# Designing a minibinder against a GNAT acetyltransferase

An exposed strand edge offers backbone hydrogen bonds, while a helix beside it mixes greasy patches with charged side chains. How can one small protein satisfy both? That is the problem posed by this site on a GNAT family acetyltransferase from Loigolactobacillus.

The target's sequence: MSDEEVTIRQAIPTDAAEIMKVMAKLGQETSYLLVDGNNDGMTEAFEQEQLADIYASTNNTLLVALAGKQIIGIARVIAGQEAQIQHIGELGISILQAYWGLGLGSAMMAELISWAEKESILRRLELTVQARNERAIHLYQKFDFQVEGKLERGFHDEQAGFLQVLLMAKMIN

The starting binder, 67 residues long: MLTLSVSEADGRLTLRARSSDPDREAFAEAIIDGDDVSVEFSGDDPYFELMVEPWMLENIERFLRRR

All structures and outcomes here come from computation, with nothing measured in the lab.

At the start, the binder's first strand pairs with the target's backbone at S2, E4, V6 and I8. The binder's helix lies across the target's G101–G103 loop and the helix that follows. Each trial makes one change to the template, the best design so far.

## The first strand, a loop and the helix

What does S7T do in the binder's first strand? It is predicted to be harmless, with no gain either. Threonine keeps serine's hydroxyl and its hydrogen bond to target D3, and the added methyl finds no new partner. The template keeps serine.

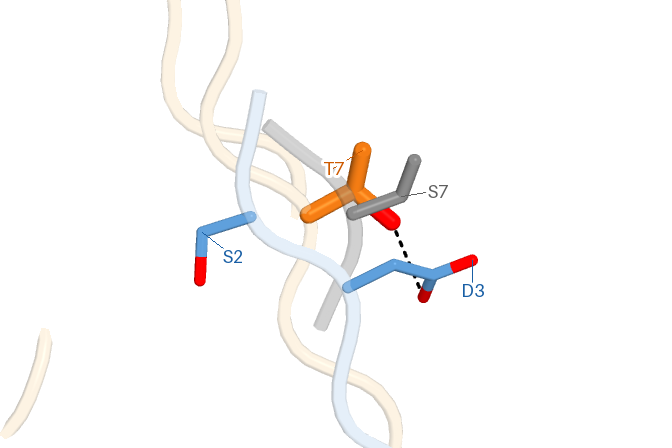
S7T near target S2 and D3, with the old side chain gray, the new one orange and target residues blue. Here and below, any dashes link polar atoms that lie close in one sampled model; the text counts only contacts that most of the models share.

How does R24S, in a binder loop, fare? It is inferior by the score. Arginine only grazes target S114 and K118, and serine has no lasting contact. Binder E58 gains packing on target G101, but the binder's first strand loses packing on target E5, T7 and I8. The long side chain may help set how the whole binder sits.

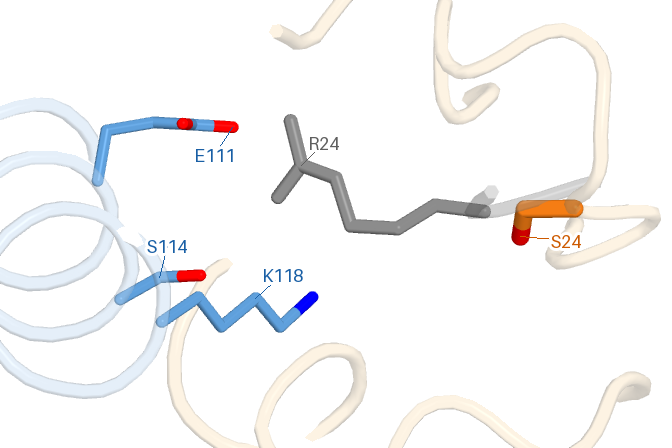
R24S with target E111, S114 and K118.

What follows from M56F, in the binder's helix? The result is a large predicted gain, and this becomes the template. Neither side chain keeps contact with the target, so the effect seems indirect: the rigid ring may fill out the binder's core and adjust its face. Binder L2, R24 and Y47 now pack on target A107, S114 and I113, respectively, while binder Y47 leaves target K118 and binder M51 leaves target E111.

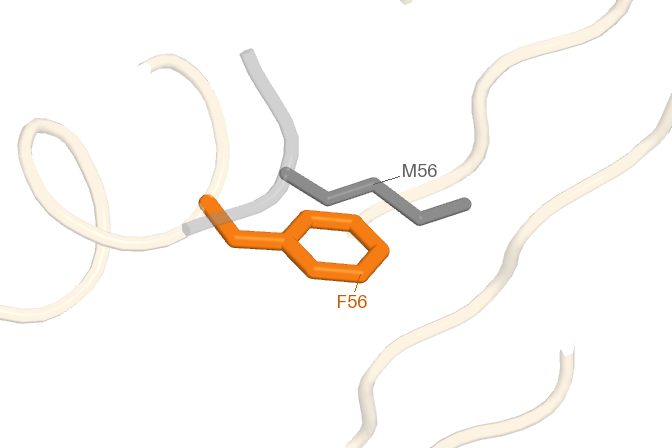
M56F, with no target residue near enough to draw.

Does Y47W suit the same helix? It is predicted to impair binding severely. Tyrosine packs on target A110, I113, S114, E117 and F143 and hydrogen-bonds to E117. Tryptophan retains only the packing on E117, and binder L50 loses target F143 too. The broader ring probably fits poorly here, and it has no hydroxyl to offer the carboxylate.

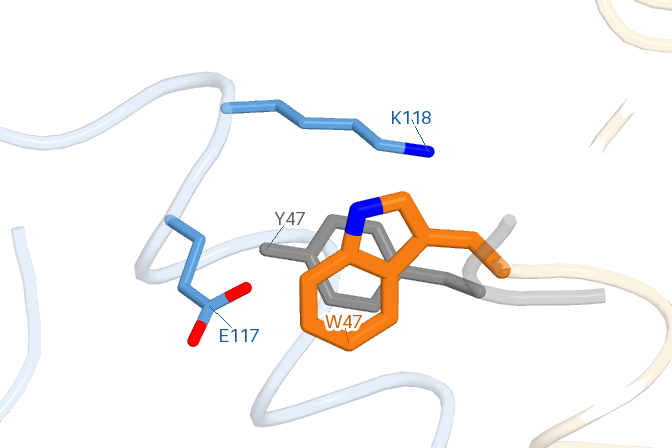
Y47W with target E117 and K118, the old binder overlaid on the new pose.

## The strand pairing and the target's loop

What happens with V6L, midway along the binder's first strand? It brings a large predicted loss. The backbone hydrogen bond to target E4 survives, though binder L2 and R24 lose their packing on target A107 and S114. Valine branches close to the backbone, a shape that favors strands, and the longer leucine may disturb how this strand is seated.

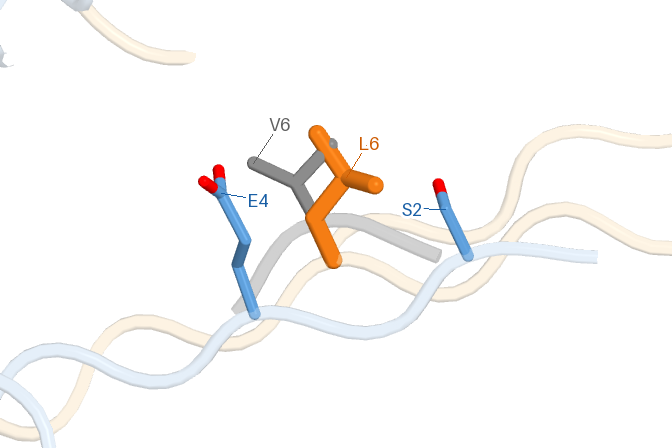
V6L beside target S2 and E4.

How does E58Q, in the binder's helix, compare? It is far inferior by the score. Glutamine keeps the hydrogen bonds to the backbone of target L102 and G103, but gives up packing on target G101 and, being neutral, the salt bridge to target R135. Charge is a tempting explanation, though one substitution cannot establish it.

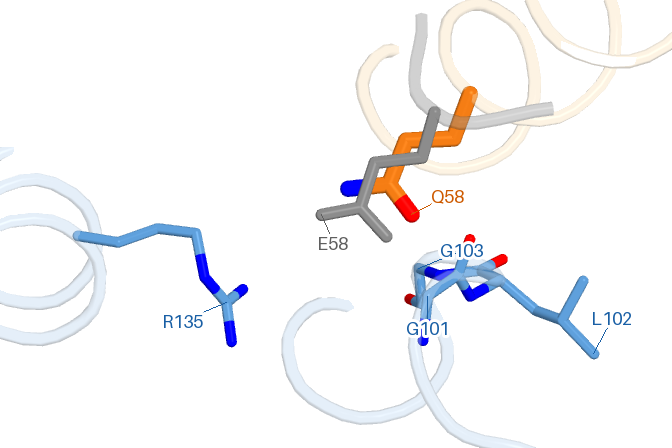
E58Q with target G101, L102, G103 and R135.

What about M1Q, at the binder's N-terminus? It is predicted to be very harmful. Methionine packs on target T7, and glutamine reaches both T7 and R9. Elsewhere, binder L2 loses target A107 and binder R24 loses a salt bridge to target E111. The local contacts do not explain so large a drop.

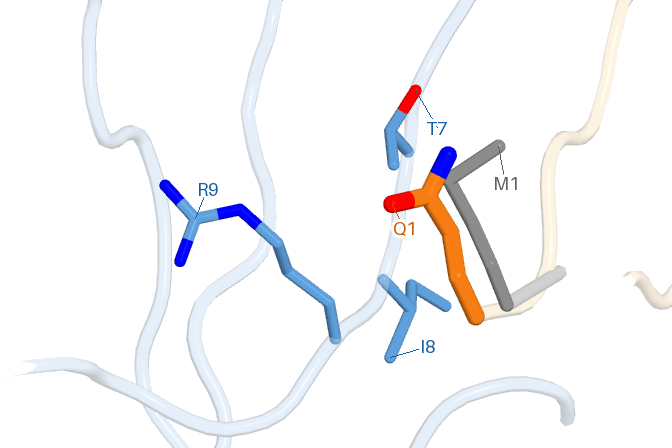
M1Q beside target T7, I8 and R9.

## The helix face and its neighboring strand

What does P54L do in the binder's helix? It is predicted to improve binding and joins F56 in the template. Proline packs only on target S106, whereas leucine also reaches K142 and F143. An aromatic ring and a lysine's hydrocarbon stem are natural partners for leucine, and removing proline may also steady the helix. Binder D45 gains a salt bridge to target K118, while binder E58 loses its hydrogen bonds to the target's loop.

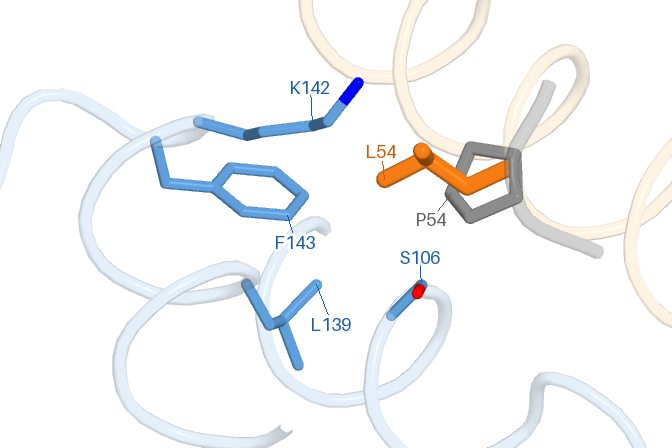
P54L with target S106, L139, K142 and F143.

How does this template take E58I? The score barely moves, and glutamate stays. Glutamate packs on target G101, L102 and G103 and pairs with R135, while isoleucine touches only L102. The salt bridge is therefore dispensable here, and lost charge alone is a doubtful explanation for E58Q, although that trial used a different template.

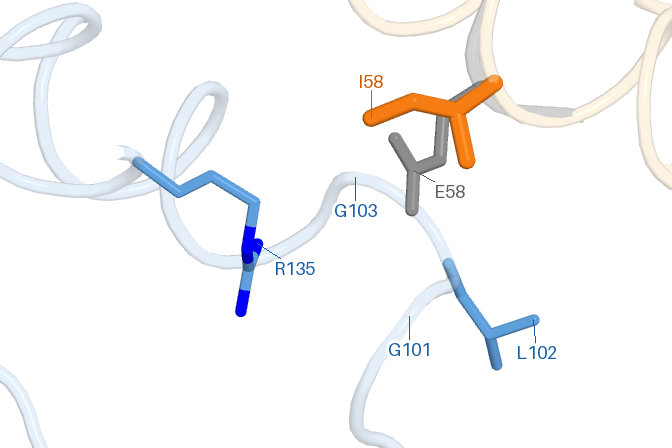
E58I with target G101, L102, G103 and R135.

What does S7T do now that F56 and L54 are present? Again the prediction is neutral, and serine stays. Either hydroxyl bonds to target D3. Binder L54 loses its contact with target F143 at no evident cost, so that contact may be only part of leucine's benefit.

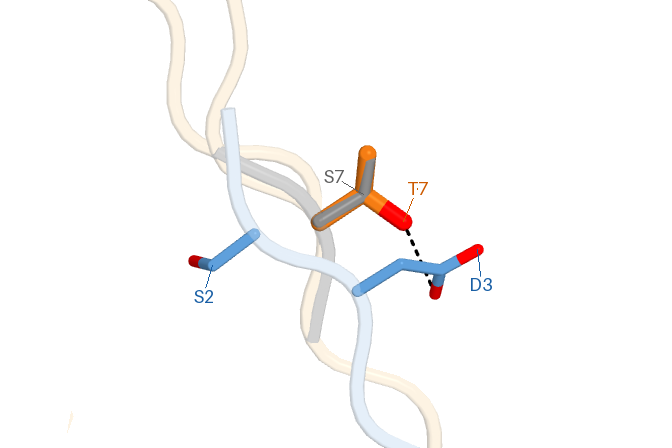
S7T on the newer template, beside target S2 and D3.

And L2F, near the beginning of the binder's first strand? A large loss is predicted. Leucine packs on target I8 and E111, bridging the target's strand and helix. Phenylalanine keeps the E111 contact and the backbone bond to I8, but no longer packs on I8. The flat ring seems less suited to this junction than a branched aliphatic chain.

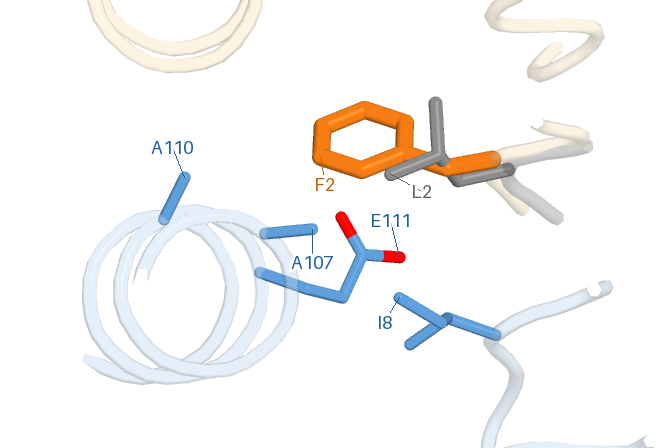
L2F among target I8, A107, A110 and E111.

## The binder's fourth strand

Does V37L matter in the binder's fourth strand? It is predicted to be harmless but no improvement, so it is left out. Neither residue has a persistent target contact, and the fold apparently accommodates the extra carbon.

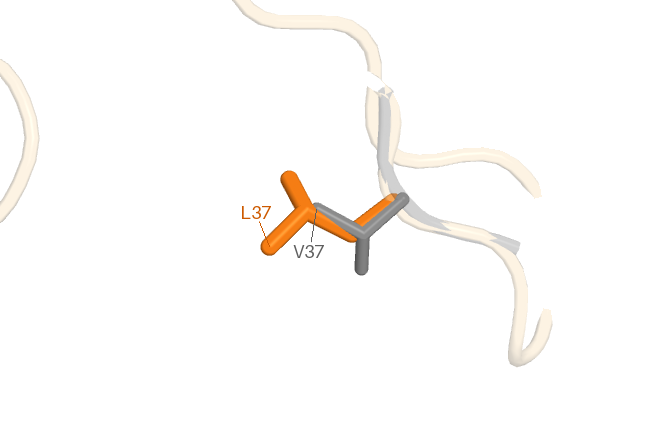
V37L, with no target residue close enough to show.

What of S42E, farther along that strand? Predicted binding is essentially unchanged, and serine stays. Neither side chain engages the target, so the new negative charge has no partner there.

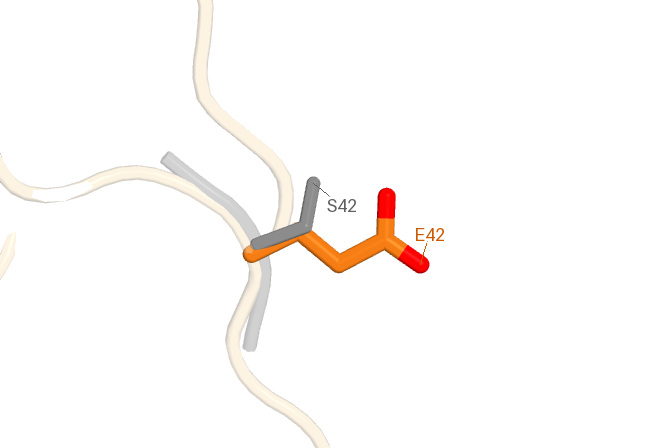
S42E, too far from the target for any of its residues to be drawn.

How does a positive charge fare, with S38R on the same strand? It too is level with the template by the score and is not kept. Even the long arginine makes no regular contact with the target.

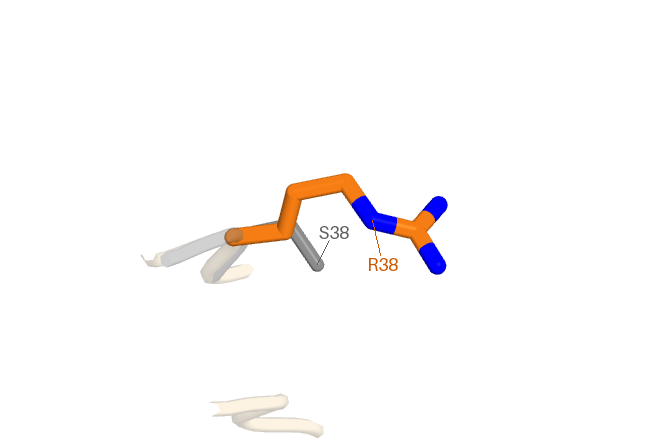
S38R, with no target residue within drawing range.

## The first strand and the far end of the helix

What comes of V6T in the binder's first strand? No real gain or loss is predicted, and valine stays. The backbone bond to target E4 persists. Threonine is polar but shares valine's size and branching. Set beside V6L on the earlier template, this suggests that shape matters more here than greasiness.

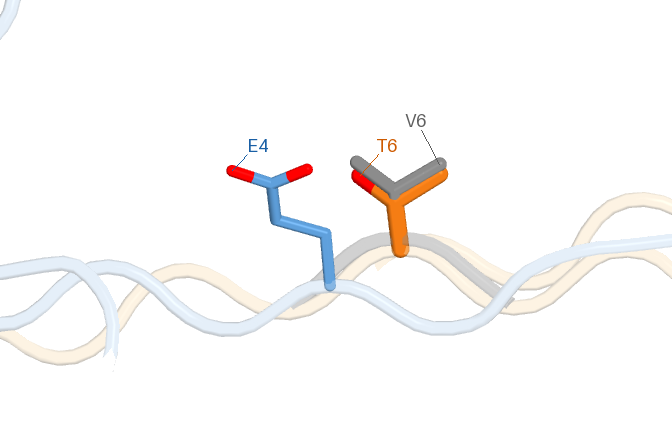
V6T beside target E4.

How does R62W, late in the binder's helix, turn out? It is predicted to impair binding. Arginine packs on target L102, while tryptophan finds no stable contact, and binder E58 also loses its packing on target L102 and G103. A flexible chain can probably lie along this loop more easily than a rigid double ring.

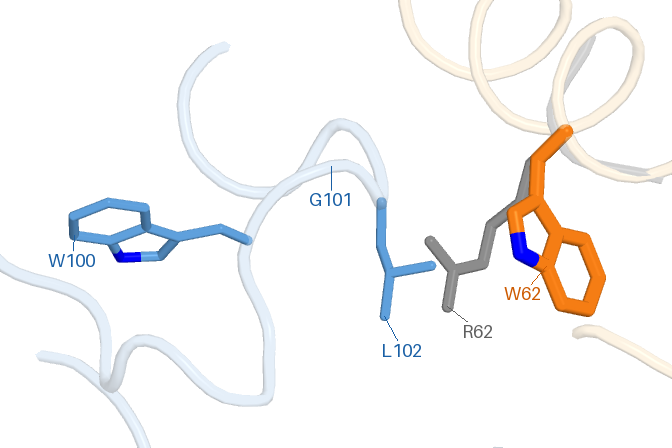
R62W near target W100, G101 and L102.

What happens when M1A shortens the binder's first residue? It is predicted to be harmless, though not helpful, and methionine stays. Methionine packs on target T7 and R9, while alanine only brushes T7, I8 and R9. That packing appears optional, so the loss with M1Q is hard to blame simply on removing methionine.

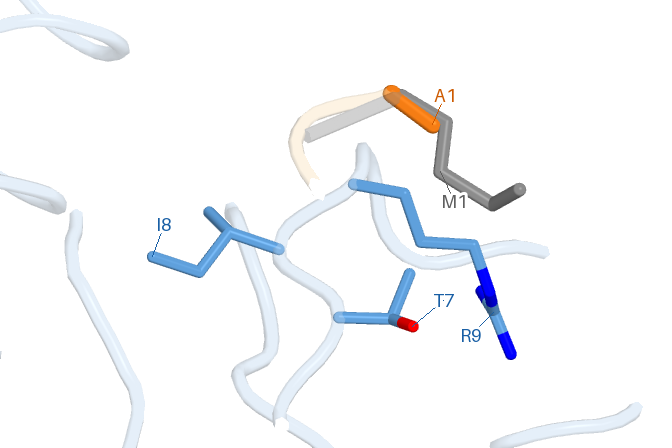
M1A beside target T7, I8 and R9.

What does L4I, a swap of isomers in the binder's first strand, achieve? It is inferior by the score. Isoleucine keeps the backbone bond to target V6 and adds packing on target L104. However, binder E58 loses its packing on target L102 and G103, and binder R62 loses L102. Moving the branch point may nudge the binder's helix away from that loop.

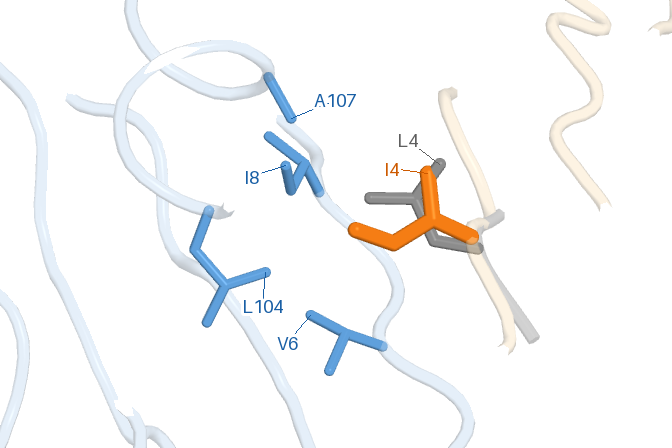
L4I among target V6, I8, L104 and A107.

## What this target wants

The best design carries M56F and P54L. It is far superior to the start by the score, and its interface is predicted with confidence.

Its sequence: MLTLSVSEADGRLTLRARSSDPDREAFAEAIIDGDDVSVEFSGDDPYFELMVELWFLENIERFLRRR

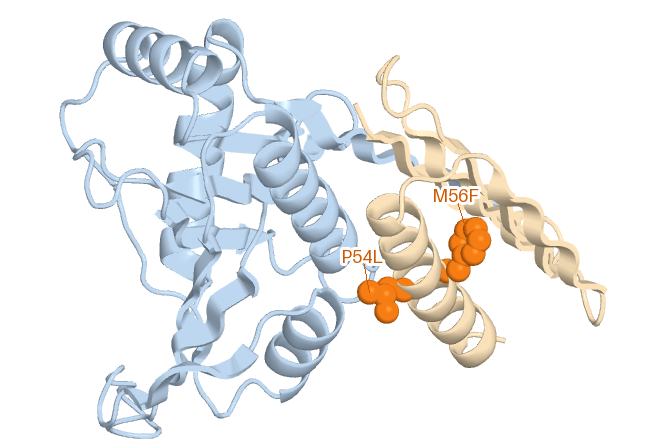
The final complex, with the target pale blue, the binder pale orange and the side chains that differ from the start as orange spheres.

The predictions favor a binder strand that pairs with target S2, E4, V6 and I8 through closely fitted side chains: leucine at binder positions 2 and 4, and a small, branched valine or threonine at 6. Either serine or threonine at binder position 7 supplies a hydroxyl for target D3.

On the binder's helix, they favor tyrosine at 47 against target I113, E117 and F143, leucine at 54 against target S106, K142 and F143, and phenylalanine at 56, apparently supporting the face from behind. Binder W55 and N59 hydrogen-bond to the backbone of target L102, though neither is varied here. Arginine is preferred at binder position 62, on target L102, and at 24, beside target E111 and S114.

Binder position 58 accepts glutamate or isoleucine, position 1 accepts methionine or alanine, and the changes tried at 37, 38 and 42 make little difference. The predictions argue against larger rings at binder positions 2, 47 and 62, isoleucine at 4, leucine at 6, serine at 24 and, for reasons the contacts leave unclear, glutamine at 1 or 58.